# Mutating an antibody Fv against a DUF1488 family protein

The starting design was an antibody Fv directed at a DUF1488 family protein from Gammaproteobacteria. All structures and effects reported here are predictions from a structural model, plausible but never verified by measurement.

Target sequence: MEEWTFDYDDHEYKINPRSIEFVGACNGNRYVFRVLASTLNDFFETADDRESAIDNYLENMDDIHRAAESVAAENEENEDSPHFYIEAEDLAEFC

Starting design: VH: EVQLVQSGAEVKKPGESLKISCKGSGYKFKLYAIGWVRQMPGKGLEWMGIIHPIRSNTRYSPSFQGQVTISADKSISTAYLQWSSLKASDTAMYYCARAVGSRPRLRFWGQGTLVTVSS VL: DIQMTQSPSSLSASVGDRVTITCRASQSISKWLNWYQQKPGKAPKLLIYAASKLQSGVPSRFSGSGSGTDFTLTISSLQPEDFATYYCQQSYDPYLTFGQGTKVEVK

This is the structural model for those sequences.
């Protein structure tokens, strides 16, 4: 099993599309993961705004990082950033 | 509209098996965990355990580990709570509730299934 | 496991009263505490999550506060439909636990 690391502070809210992007590292490589703001807000059943998306990410960050590891293990990275997408089904396994 | 509909009341004798159900509708069932809560007559609420249907991952409260089985069938949007051998002390109201997140809150509840176990 | 202790076990109040219910955790649970209302013969209803966040559709007279070990549910002006039993529940760890309940009765 490859060892992934995620910094709790290494994330950014984006607006095109509205999303949280965060970074994981594995085998000396850095990868960008994206989860849409609407995916977070719908999944965690909160208002669909920026503050809620950030709160949902921060409050569930450990499990979202576990979902990211699973996504990276099961998929090839995209050539361009973001290298991986996190969907509701990926969240559903861990959150 | 999210709904959780539970199977009807049960009257059983000690030693009998029982499987009660909780059917979810109005949402994508596989995306949300289902938890089970016991309420003994005149008592408070007790967490029993949870299942995440997408891969059938279960977790039990220590008090209920080995005492019950929690399962789900995604194809019919239904979660189950099951005893292999009922005891009189299993007499209670049992609720299913939909949970979400690492810090779960129980927003949607079934109507409850009353289980009575007596000689 | 984390034990949750509510105070008082019961109280009597009149419509219009300010009602305060407390919940104490046996260890710090940060803000990960929920409050539920239950009426006889009915399933519980979520009121407050994450200590202070009001669930959609819940009247604004309900509020929650606290962090760490001590938490409070407040009903600013009690209404006839608020006579019920209230439960706190920690969601800090995967072995969720409920408080024993606080019954709010008509005076």
């Amino acid at each position: 099993m490859e060892e992934w690391t995620f910094d709790y502070d290494d994330h950014e809210y984006k607006i095109n599309p509205r999303s949280i992007e965060f970074v994981g590292a594995c085998n000396g490589n850095r990868y960008v993961f994206r989860v849409l703001a609407s995916t977070l807000n719908d999944f965690f059943e909160t208002a669909d705004d920026r503050e809620s998306a950030i709160d949902n990410y921060l409050e569930n960050m450990d499990d979202i990082h576990r979902a990211a590891e699973s996504v990276a293990a099961e998929n090839e990275e995209n050539e361009d950033s973001p290298h991986f997408y996190i969907e509701a089904e990926d969240l559903a396994e861990f959150c | 509209e999210v709904q959780l509909v539970q199977s009807g009341a049960e009257v059983k004798k000690p030693g009998e098996s029982l499987k009660i159900s909780c059917k979810g509708s109005g949402y994508k069932f596989k995306l949300y965990a289902i938890g089970w809560v016991r309420q003994m007559p005149g008592k408070g609420l007790e967490w029993m355990g949870i299942i995440h249907p997408i891969r059938s991952n279960t977790r039990y409260s220590p008090s209920f580990q080995g005492q019950v089985t929690i399962s789900a069938d995604k194809s019919i949007s239904t979660a189950y709570l099951q005893w292999s051998s009922l005891k009189a002390s299993d007499t209670a109201m049992y609720y299913c509730a939909r949970a979400v997140g690492s810090r779960p809150r129980l927003r949607f509840w079934g109507q409850g299934t009353l289980v009575t176990v007596s000689s | 496991d984390i034990q949750m202790t509510q105070s008082p076990s019961s109280l009597s109040a009149s419509v219009g009263d300010r009602v305060t219910i407390t919940c104490r955790a046996s260890q710090s649970i940060s803000k990960w505490l929920n409050w539920y209302q239950q009426k006889p013969g009915k399933a519980p209803k979520l009121l407050i999550y994450a200590a202070s966040k009001l669930q959609s559709g819940v009247p604004s007279r309900f509020s929650g506060s606290g962090s760490g070990t001590d938490f409070t549910l407040t009903i600013s002006s009690l209404q006839p439909e608020d006579f019920a039993t209230y439960y706190c529940q920690q969601s800090y760890d995967p072995y969720l636990t409920f408080g024993q309940g606080t019954k709010v009765e008509v005076k």

Binder residues are labelled HC (heavy chain) or LC (light chain) and numbered sequentially along each chain, not by an antibody scheme. Residues without a chain label belong to the target.

The Fv sat on an acidic, mostly helical surface. CDR-H1 and CDR-H2 covered Ala88, Glu89, Ala92 and Glu93. CDR-H1 and CDR-H3 met the stretch from Asp42 to the loop residue Glu45, with CDR-H3 also reaching Asn60 and Asp63. The light chain gathered around Glu59, against which LC Trp32 packed. Each design was made from, and compared with, the best one so far, called the parent sequence.

## 1. HC R98K

HC Arg98, at the base of CDR-H3, formed a salt bridge with Glu45. Computed against the parent sequence, R98K was positive for binding and was carried forward. Lysine kept the bridge, while HC Val100 and HC Arg107 gained packing on Glu45 and HC Arg105 hydrogen-bonded to its backbone. The slimmer cation may have let its neighbours close in.

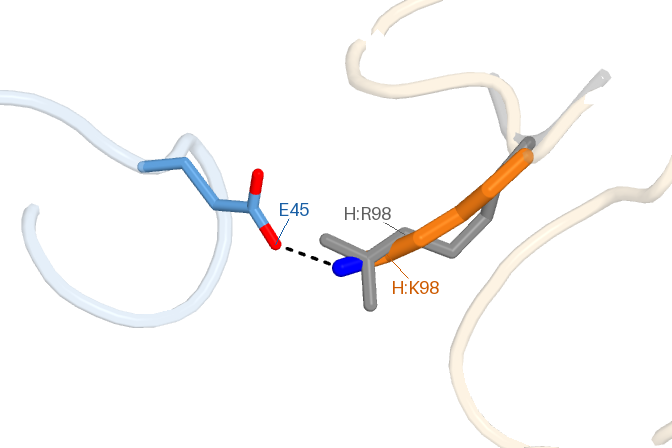
HC R98K beside target Glu45, with the old side chain gray, the new one orange and the target blue. Dashes in these pictures mark polar contacts in a single prediction; the description keeps to bonds found in a majority of the models.

## 2. HC R55K + R103H

HC Arg55 in CDR-H2 bridged Glu74 and Glu93 and packed on the latter; HC Arg103 in CDR-H3 only grazed Asn60. After R55K + R103H, the binder was predicted to hold the target more tightly, and this design became the parent sequence. HC Lys55 preserved the arginine's contacts, HC His103 brushed Glu59 and Asn60, and HC Asn57 gained a hydrogen bond to the Glu93 backbone. Neither mutation was tested alone, so the credit could not be divided.

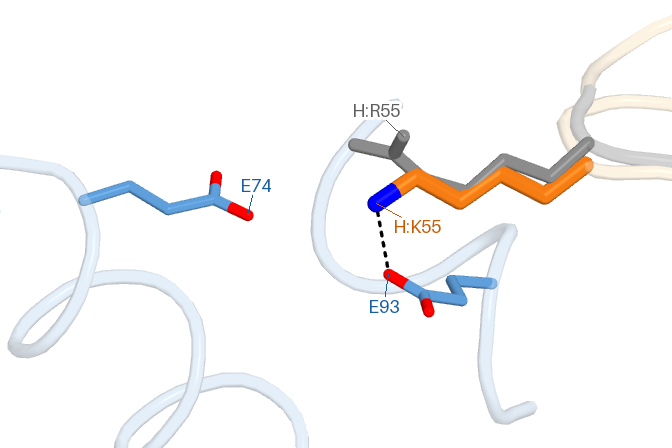
HC R55K with target Glu74 and Glu93.

## 3. HC L31T

HC Leu31 in CDR-H1 packed on Ala88, Glu89 and Ala92. The L31T change hurt predicted binding and was dropped. Threonine packed on Phe43 instead, and HC Arg59 came close to the like-charged Arg66. A shorter, more polar side chain probably could not cover the small nonpolar patch offered by the two alanines.

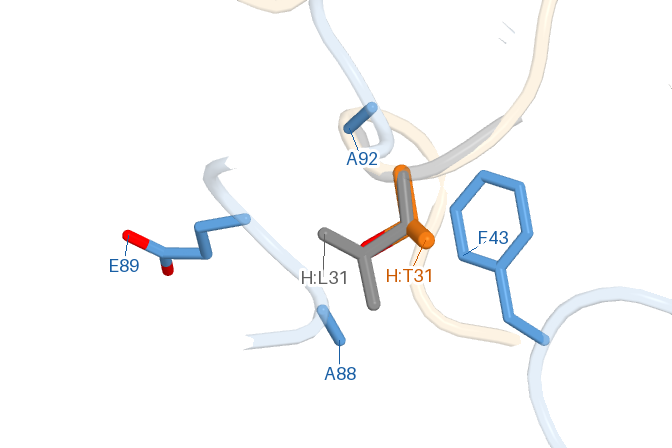
HC L31T with target Phe43, Ala88, Glu89 and Ala92.

## 4. HC L31N + V100W

This design replaced HC Leu31 again, along with HC Val100 in CDR-H3, which packed on Phe44 and Glu45. Predicted affinity was greatly diminished, and the pair was rejected. The model could not place the binder reliably. Lost nonpolar packing at HC 31 or crowding by tryptophan could each have contributed.

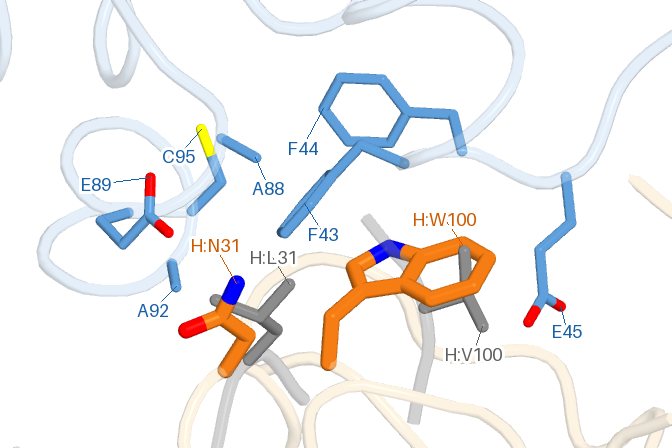
HC L31N + V100W with target Phe43, Phe44, Glu45, Ala88, Glu89 and Ala92.

## 5. HC S102G + R107Y

In CDR-H3, HC Ser102 packed on and hydrogen-bonded to Asn60 and Asp63, with a further bond from its backbone to Asn60. HC Arg107 packed on Glu45 and formed a salt bridge with it. When S102G + R107Y was tried, modelled binding dropped, and the parent sequence stood.

Glycine kept only the backbone bond, and tyrosine packed on Glu45 with a hydrogen bond in place of the bridge. HC His52 gained contacts with Ala92, Phe94 and Cys95, but HC Tyr32 lost its bond to Asp42. Either the missing hydroxyl or the missing charge may have been costly.

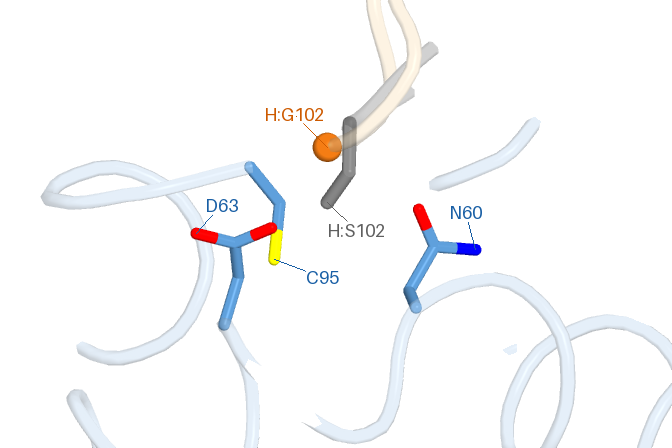
HC S102G with target Asn60, Asp63 and Cys95.

## 6. HC S102A

S102A alone removed just the serine hydroxyl that bonded to Asn60 and Asp63. The computed effect relative to the parent sequence was negative, and it was not kept. Alanine retained the backbone bond and packed on Asp63 and Cys95, while HC Asn57 lost its bond to Glu93. Nonpolar contact apparently did not replace the hydroxyl's hydrogen bonds.

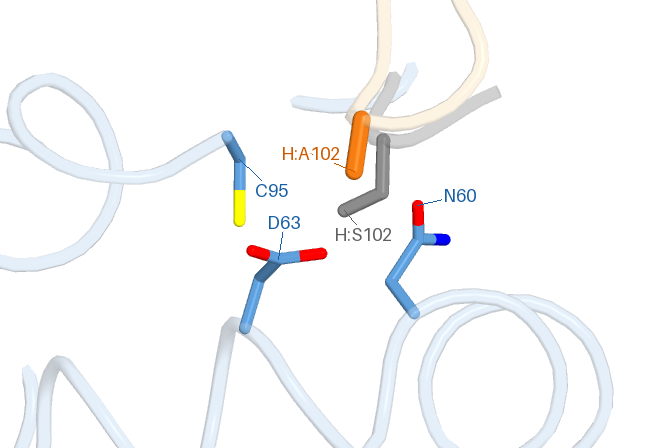
HC S102A with target Asn60, Asp63 and Cys95.

## 7. LC K31T

LC Lys31 in CDR-L1 lay against Glu59 and formed a salt bridge with it. After K31T, the modelled binder held on more loosely, so lysine stayed. Threonine made no lasting contact, presumably lacking both the reach and the charge to engage the glutamate.

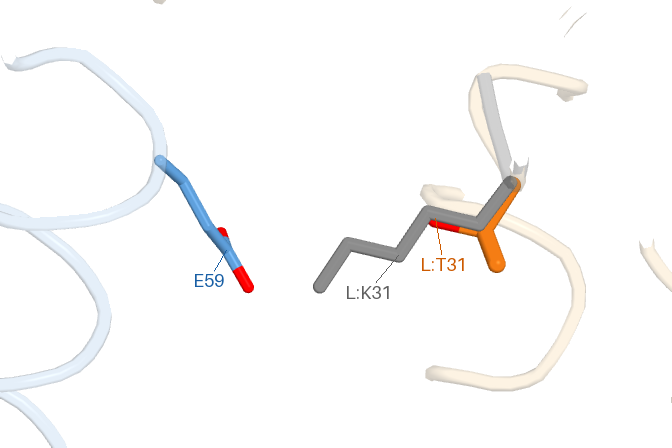
LC K31T with target Glu59.

## 8. HC K30I

HC Lys30 in CDR-H1 packed on Glu89 and paired with its charge. The K30I change was predicted to be roughly neutral and was not adopted. Isoleucine merely brushed Ala92, and the HC Asn57 bond to Glu93 disappeared. This salt bridge seemed to add little, perhaps because water competed for it.

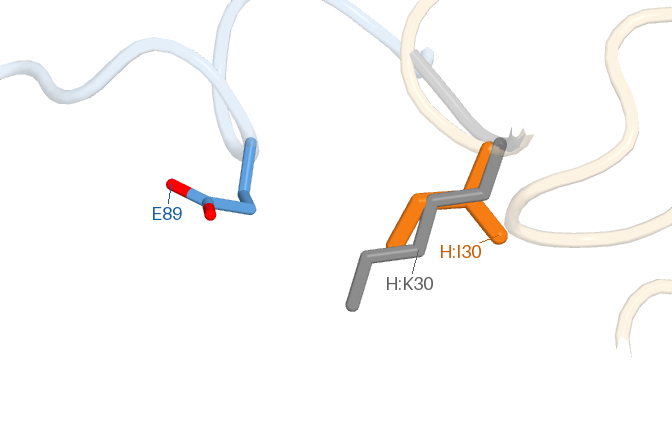
HC K30I with target Glu89.

## 9. HC Y32R

HC Tyr32 in CDR-H1 hydrogen-bonded to the Asp42 and Phe43 backbones and packed on Phe43 and Glu45. With Y32R, predicted affinity was diminished, and the parent sequence was retained. Arginine kept both bonds and the Phe43 packing, and exchanged packing on Glu45 for a salt bridge. These contacts did not explain the decline.

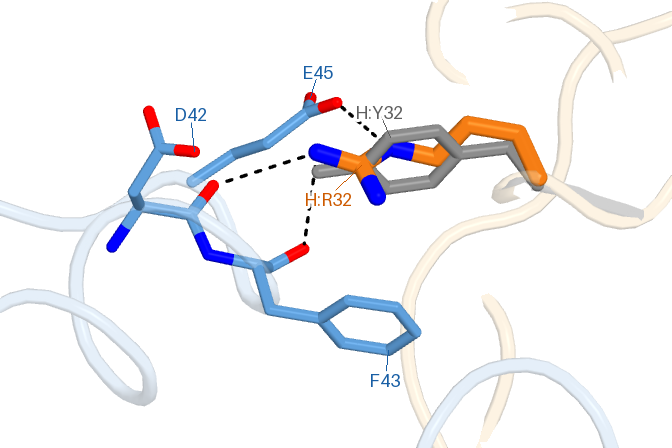
HC Y32R with target Asp42, Phe43 and Glu45.

## 10. HC Y32K + H52K

HC Tyr32, beside Phe43, was replaced together with HC His52 in CDR-H2, which hydrogen-bonded to the Cys95 backbone. Binding held about steady in the model, leaving the parent sequence in place. HC Lys32 kept the Phe43 contacts and bridged Glu45, and HC Lys52 bonded to the Phe94 backbone. HC Lys55 lost its bridge to Glu74 and HC Asn57 its bond to Glu93, so gains and losses may have cancelled.

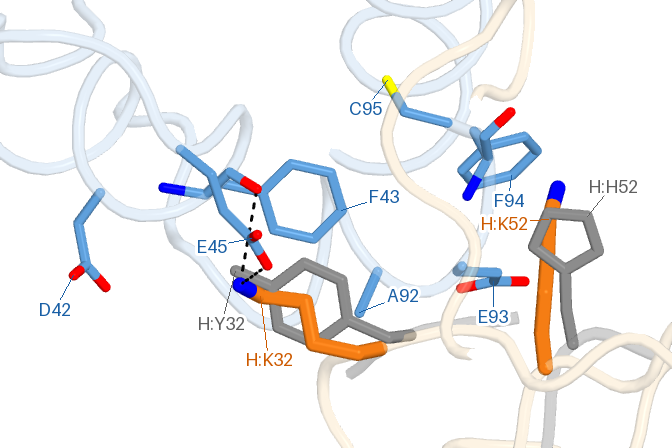
HC Y32K + H52K with target Asp42, Phe43, Glu45, Phe94 and Cys95.

## 11. HC S102D

S102D substituted a carboxylate for the hydroxyl that bonded to Asn60 and Asp63. Computed against the parent sequence, it was strongly negative for binding and was discarded. No dependable pose emerged. Repulsion from Asp63, at a site apparently suited to a small neutral donor, was a likely cause.

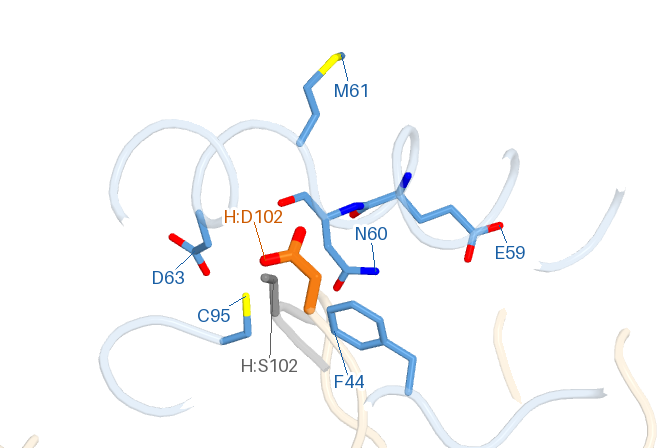
HC S102D, laid onto the parent sequence's pose, with target Glu59, Asn60 and Asp63.

## 12. HC R105K

HC Arg105 in CDR-H3 hydrogen-bonded to the Phe44 backbone. After R105K, the binder was expected to grip the target more tightly, and the design became the new parent sequence.

Lysine itself had no persistent target contact. HC His103 gained a bond to the Glu59 backbone and HC His52 packed on Phe94, while HC Val100 and HC Arg107 stopped packing on Glu45 and HC Ser102 on Asp63. The benefit was probably indirect, perhaps through a resettling of the loop.

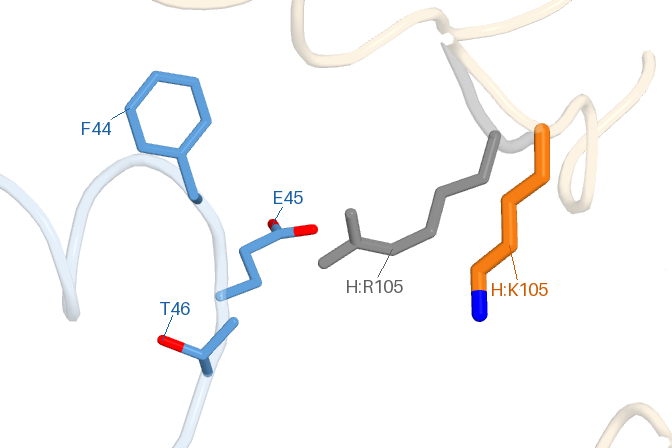
HC R105K with target Phe44, Glu45 and Thr46.

## 13. HC V100K

HC Val100 now packed only on Phe44. The V100K change hurt predicted binding severely and was rejected. Lysine packed on Phe44 and Glu45 and bridged the latter, but HC Ser102 lost its packing and side-chain bond with Asn60, and HC Leu31 left Ala88. A side chain larger than valine may have displaced CDR-H3.

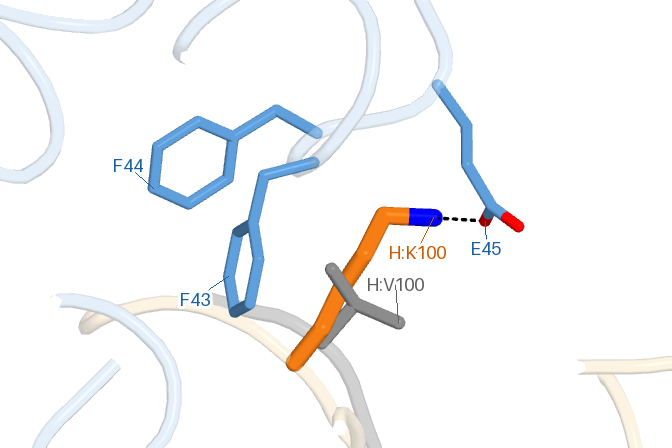
HC V100K with target Phe43, Phe44 and Glu45.

## 14. HC K98A

HC Lys98 formed a salt bridge with Glu45. With K98A, computed affinity fell far below that of the parent sequence, which was kept. Alanine made no stable contact and the pose moved, taking HC Lys30 and HC Ile54 away from Glu89 and HC His52 from Phe94. Since both arginine and lysine had supported the bridge, a cation here appeared to anchor the binder.

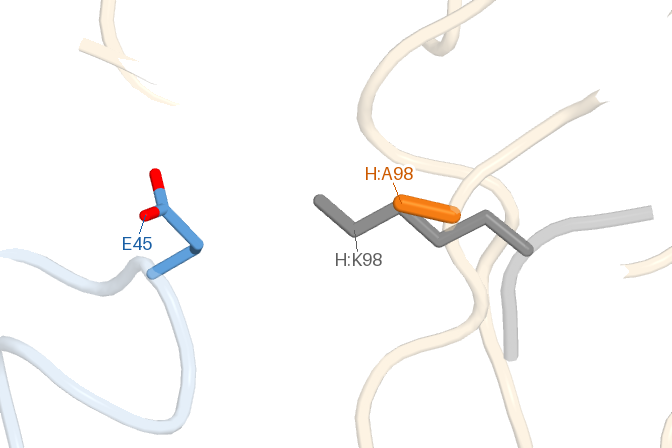
HC K98A with target Glu45.

## 15. HC S102K

HC Ser102 still bonded to Asn60 and Asp63. When S102K was tried, modelled binding dropped sharply, and serine was retained. Lysine bridged Asp63 but lost Asn60 and approached the positive Arg66. The binder shifted, gaining contacts around Phe43 and Glu45 while losing the HC Tyr32 bond to Phe43 and the HC Lys30 bridge. Serine's small size and hydroxyl seemed to matter more than charge pairing.

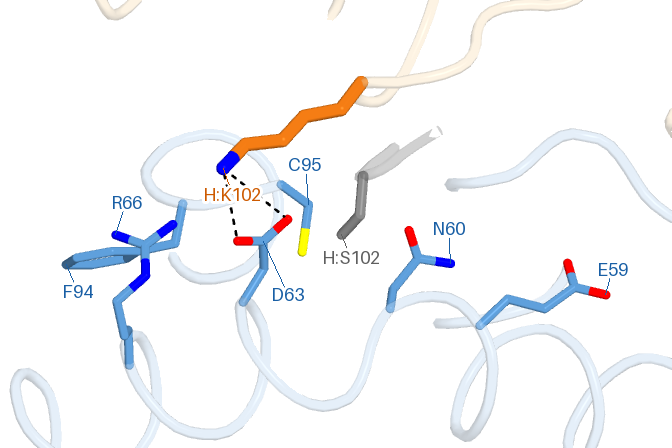
HC S102K with target Asn60, Asp63 and Arg66.

## 16. HC Y32L + H52Y

HC Tyr32 packed on Phe43 and bonded to its backbone. HC His52 packed on Glu93 and Phe94 and bonded to the Phe94 and Cys95 backbones. The computed effect of Y32L + H52Y was strongly negative, so the parent sequence stood. The binder's placement was uncertain. Leucine has no side-chain donor and tyrosine is bulkier than histidine, so either could have been responsible.

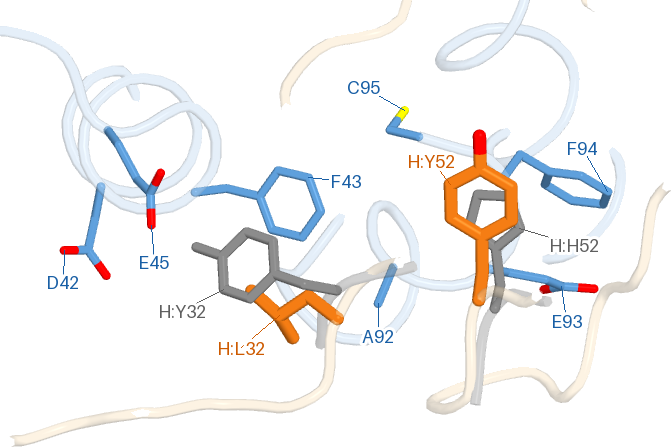
HC Y32L + H52Y, laid onto the parent sequence's pose, with target Phe43, Glu93, Phe94 and Cys95.

## 17. HC I54E

HC Ile54 in CDR-H2 packed on Glu89, Ala92 and Glu93. After I54E, the binder was predicted to hold far more loosely, and the mutation was dropped. Glutamate scarcely reached Ala92. HC Val100 gained packing on Phe43, but HC His52 lost its packing and HC Lys30 its bridge. The loss of nonpolar contact was probably compounded by placing an acid between two glutamates.

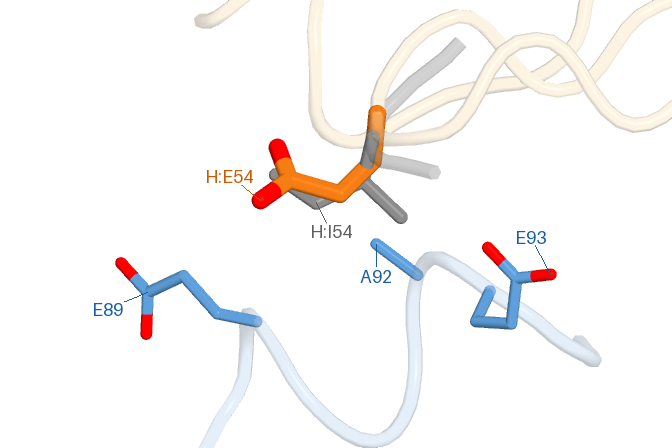
HC I54E with target Glu89, Ala92 and Glu93.

## 18. HC I54N

I54N put an uncharged amide where isoleucine packed on the same three residues. The change greatly hurt predicted binding and was not kept. Asparagine hydrogen-bonded to Glu93 without packing, and HC Lys55 lost its bridge and HC Asn57 its bond to that residue. As no negative charge had been added, the result pointed to a need for hydrophobic packing.

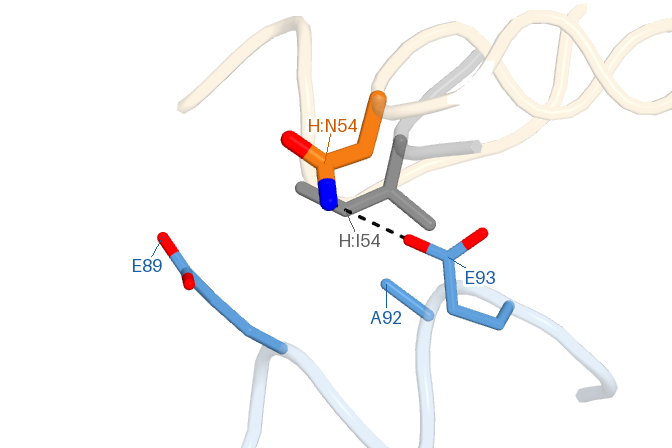
HC I54N with target Glu89, Ala92 and Glu93.

## Overall best design

The best design carried HC R55K + R98K + R103H + R105K. It was predicted to bind far better than the starting design, with a confidently modelled interface.

Final sequence: VH: EVQLVQSGAEVKKPGESLKISCKGSGYKFKLYAIGWVRQMPGKGLEWMGIIHPIKSNTRYSPSFQGQVTISADKSISTAYLQWSSLKASDTAMYYCAKAVGSHPKLRFWGQGTLVTVSS VL: DIQMTQSPSSLSASVGDRVTITCRASQSISKWLNWYQQKPGKAPKLLIYAASKLQSGVPSRFSGSGSGTDFTLTISSLQPEDFATYYCQQSYDPYLTFGQGTKVEVK

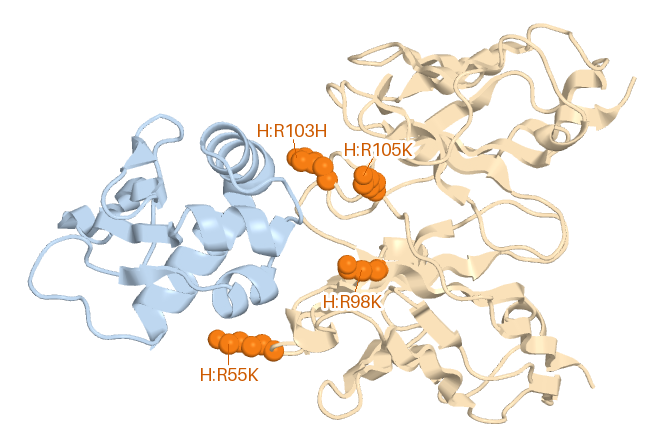
The final complex, with the target pale blue, the binder pale orange and the mutated side chains as orange spheres.

## What the predictions favored

The predictions favored cations at particular target glutamates: lysine at HC 98 for Glu45 and at LC 31 for Glu59. HC Lys55 bridged Glu74 and Glu93 and arrived with HC His103, whereas the HC Lys30 bridge was dispensable. Lysine was preferred to arginine at HC 105, despite making no steady contact.

Nonpolar side chains were favored at HC Leu31 and HC Ile54, over the helix bearing Ala92, and at the compact HC Val100 against Phe44. Serine at HC 102 suited Asn60 and Asp63 better than any replacement tried. Hydrogen-bond donors at HC 32 and HC 52 met the target backbone near Phe43 and Phe94.

The changes to avoid were polar residues at HC 31 or HC 54, bulk at HC 100, either charge at HC 102, and removal of the cations at HC 98 or LC 31. Although the target surface was acidic, a new salt bridge from HC 32, HC 100 or HC 102 never improved predicted binding.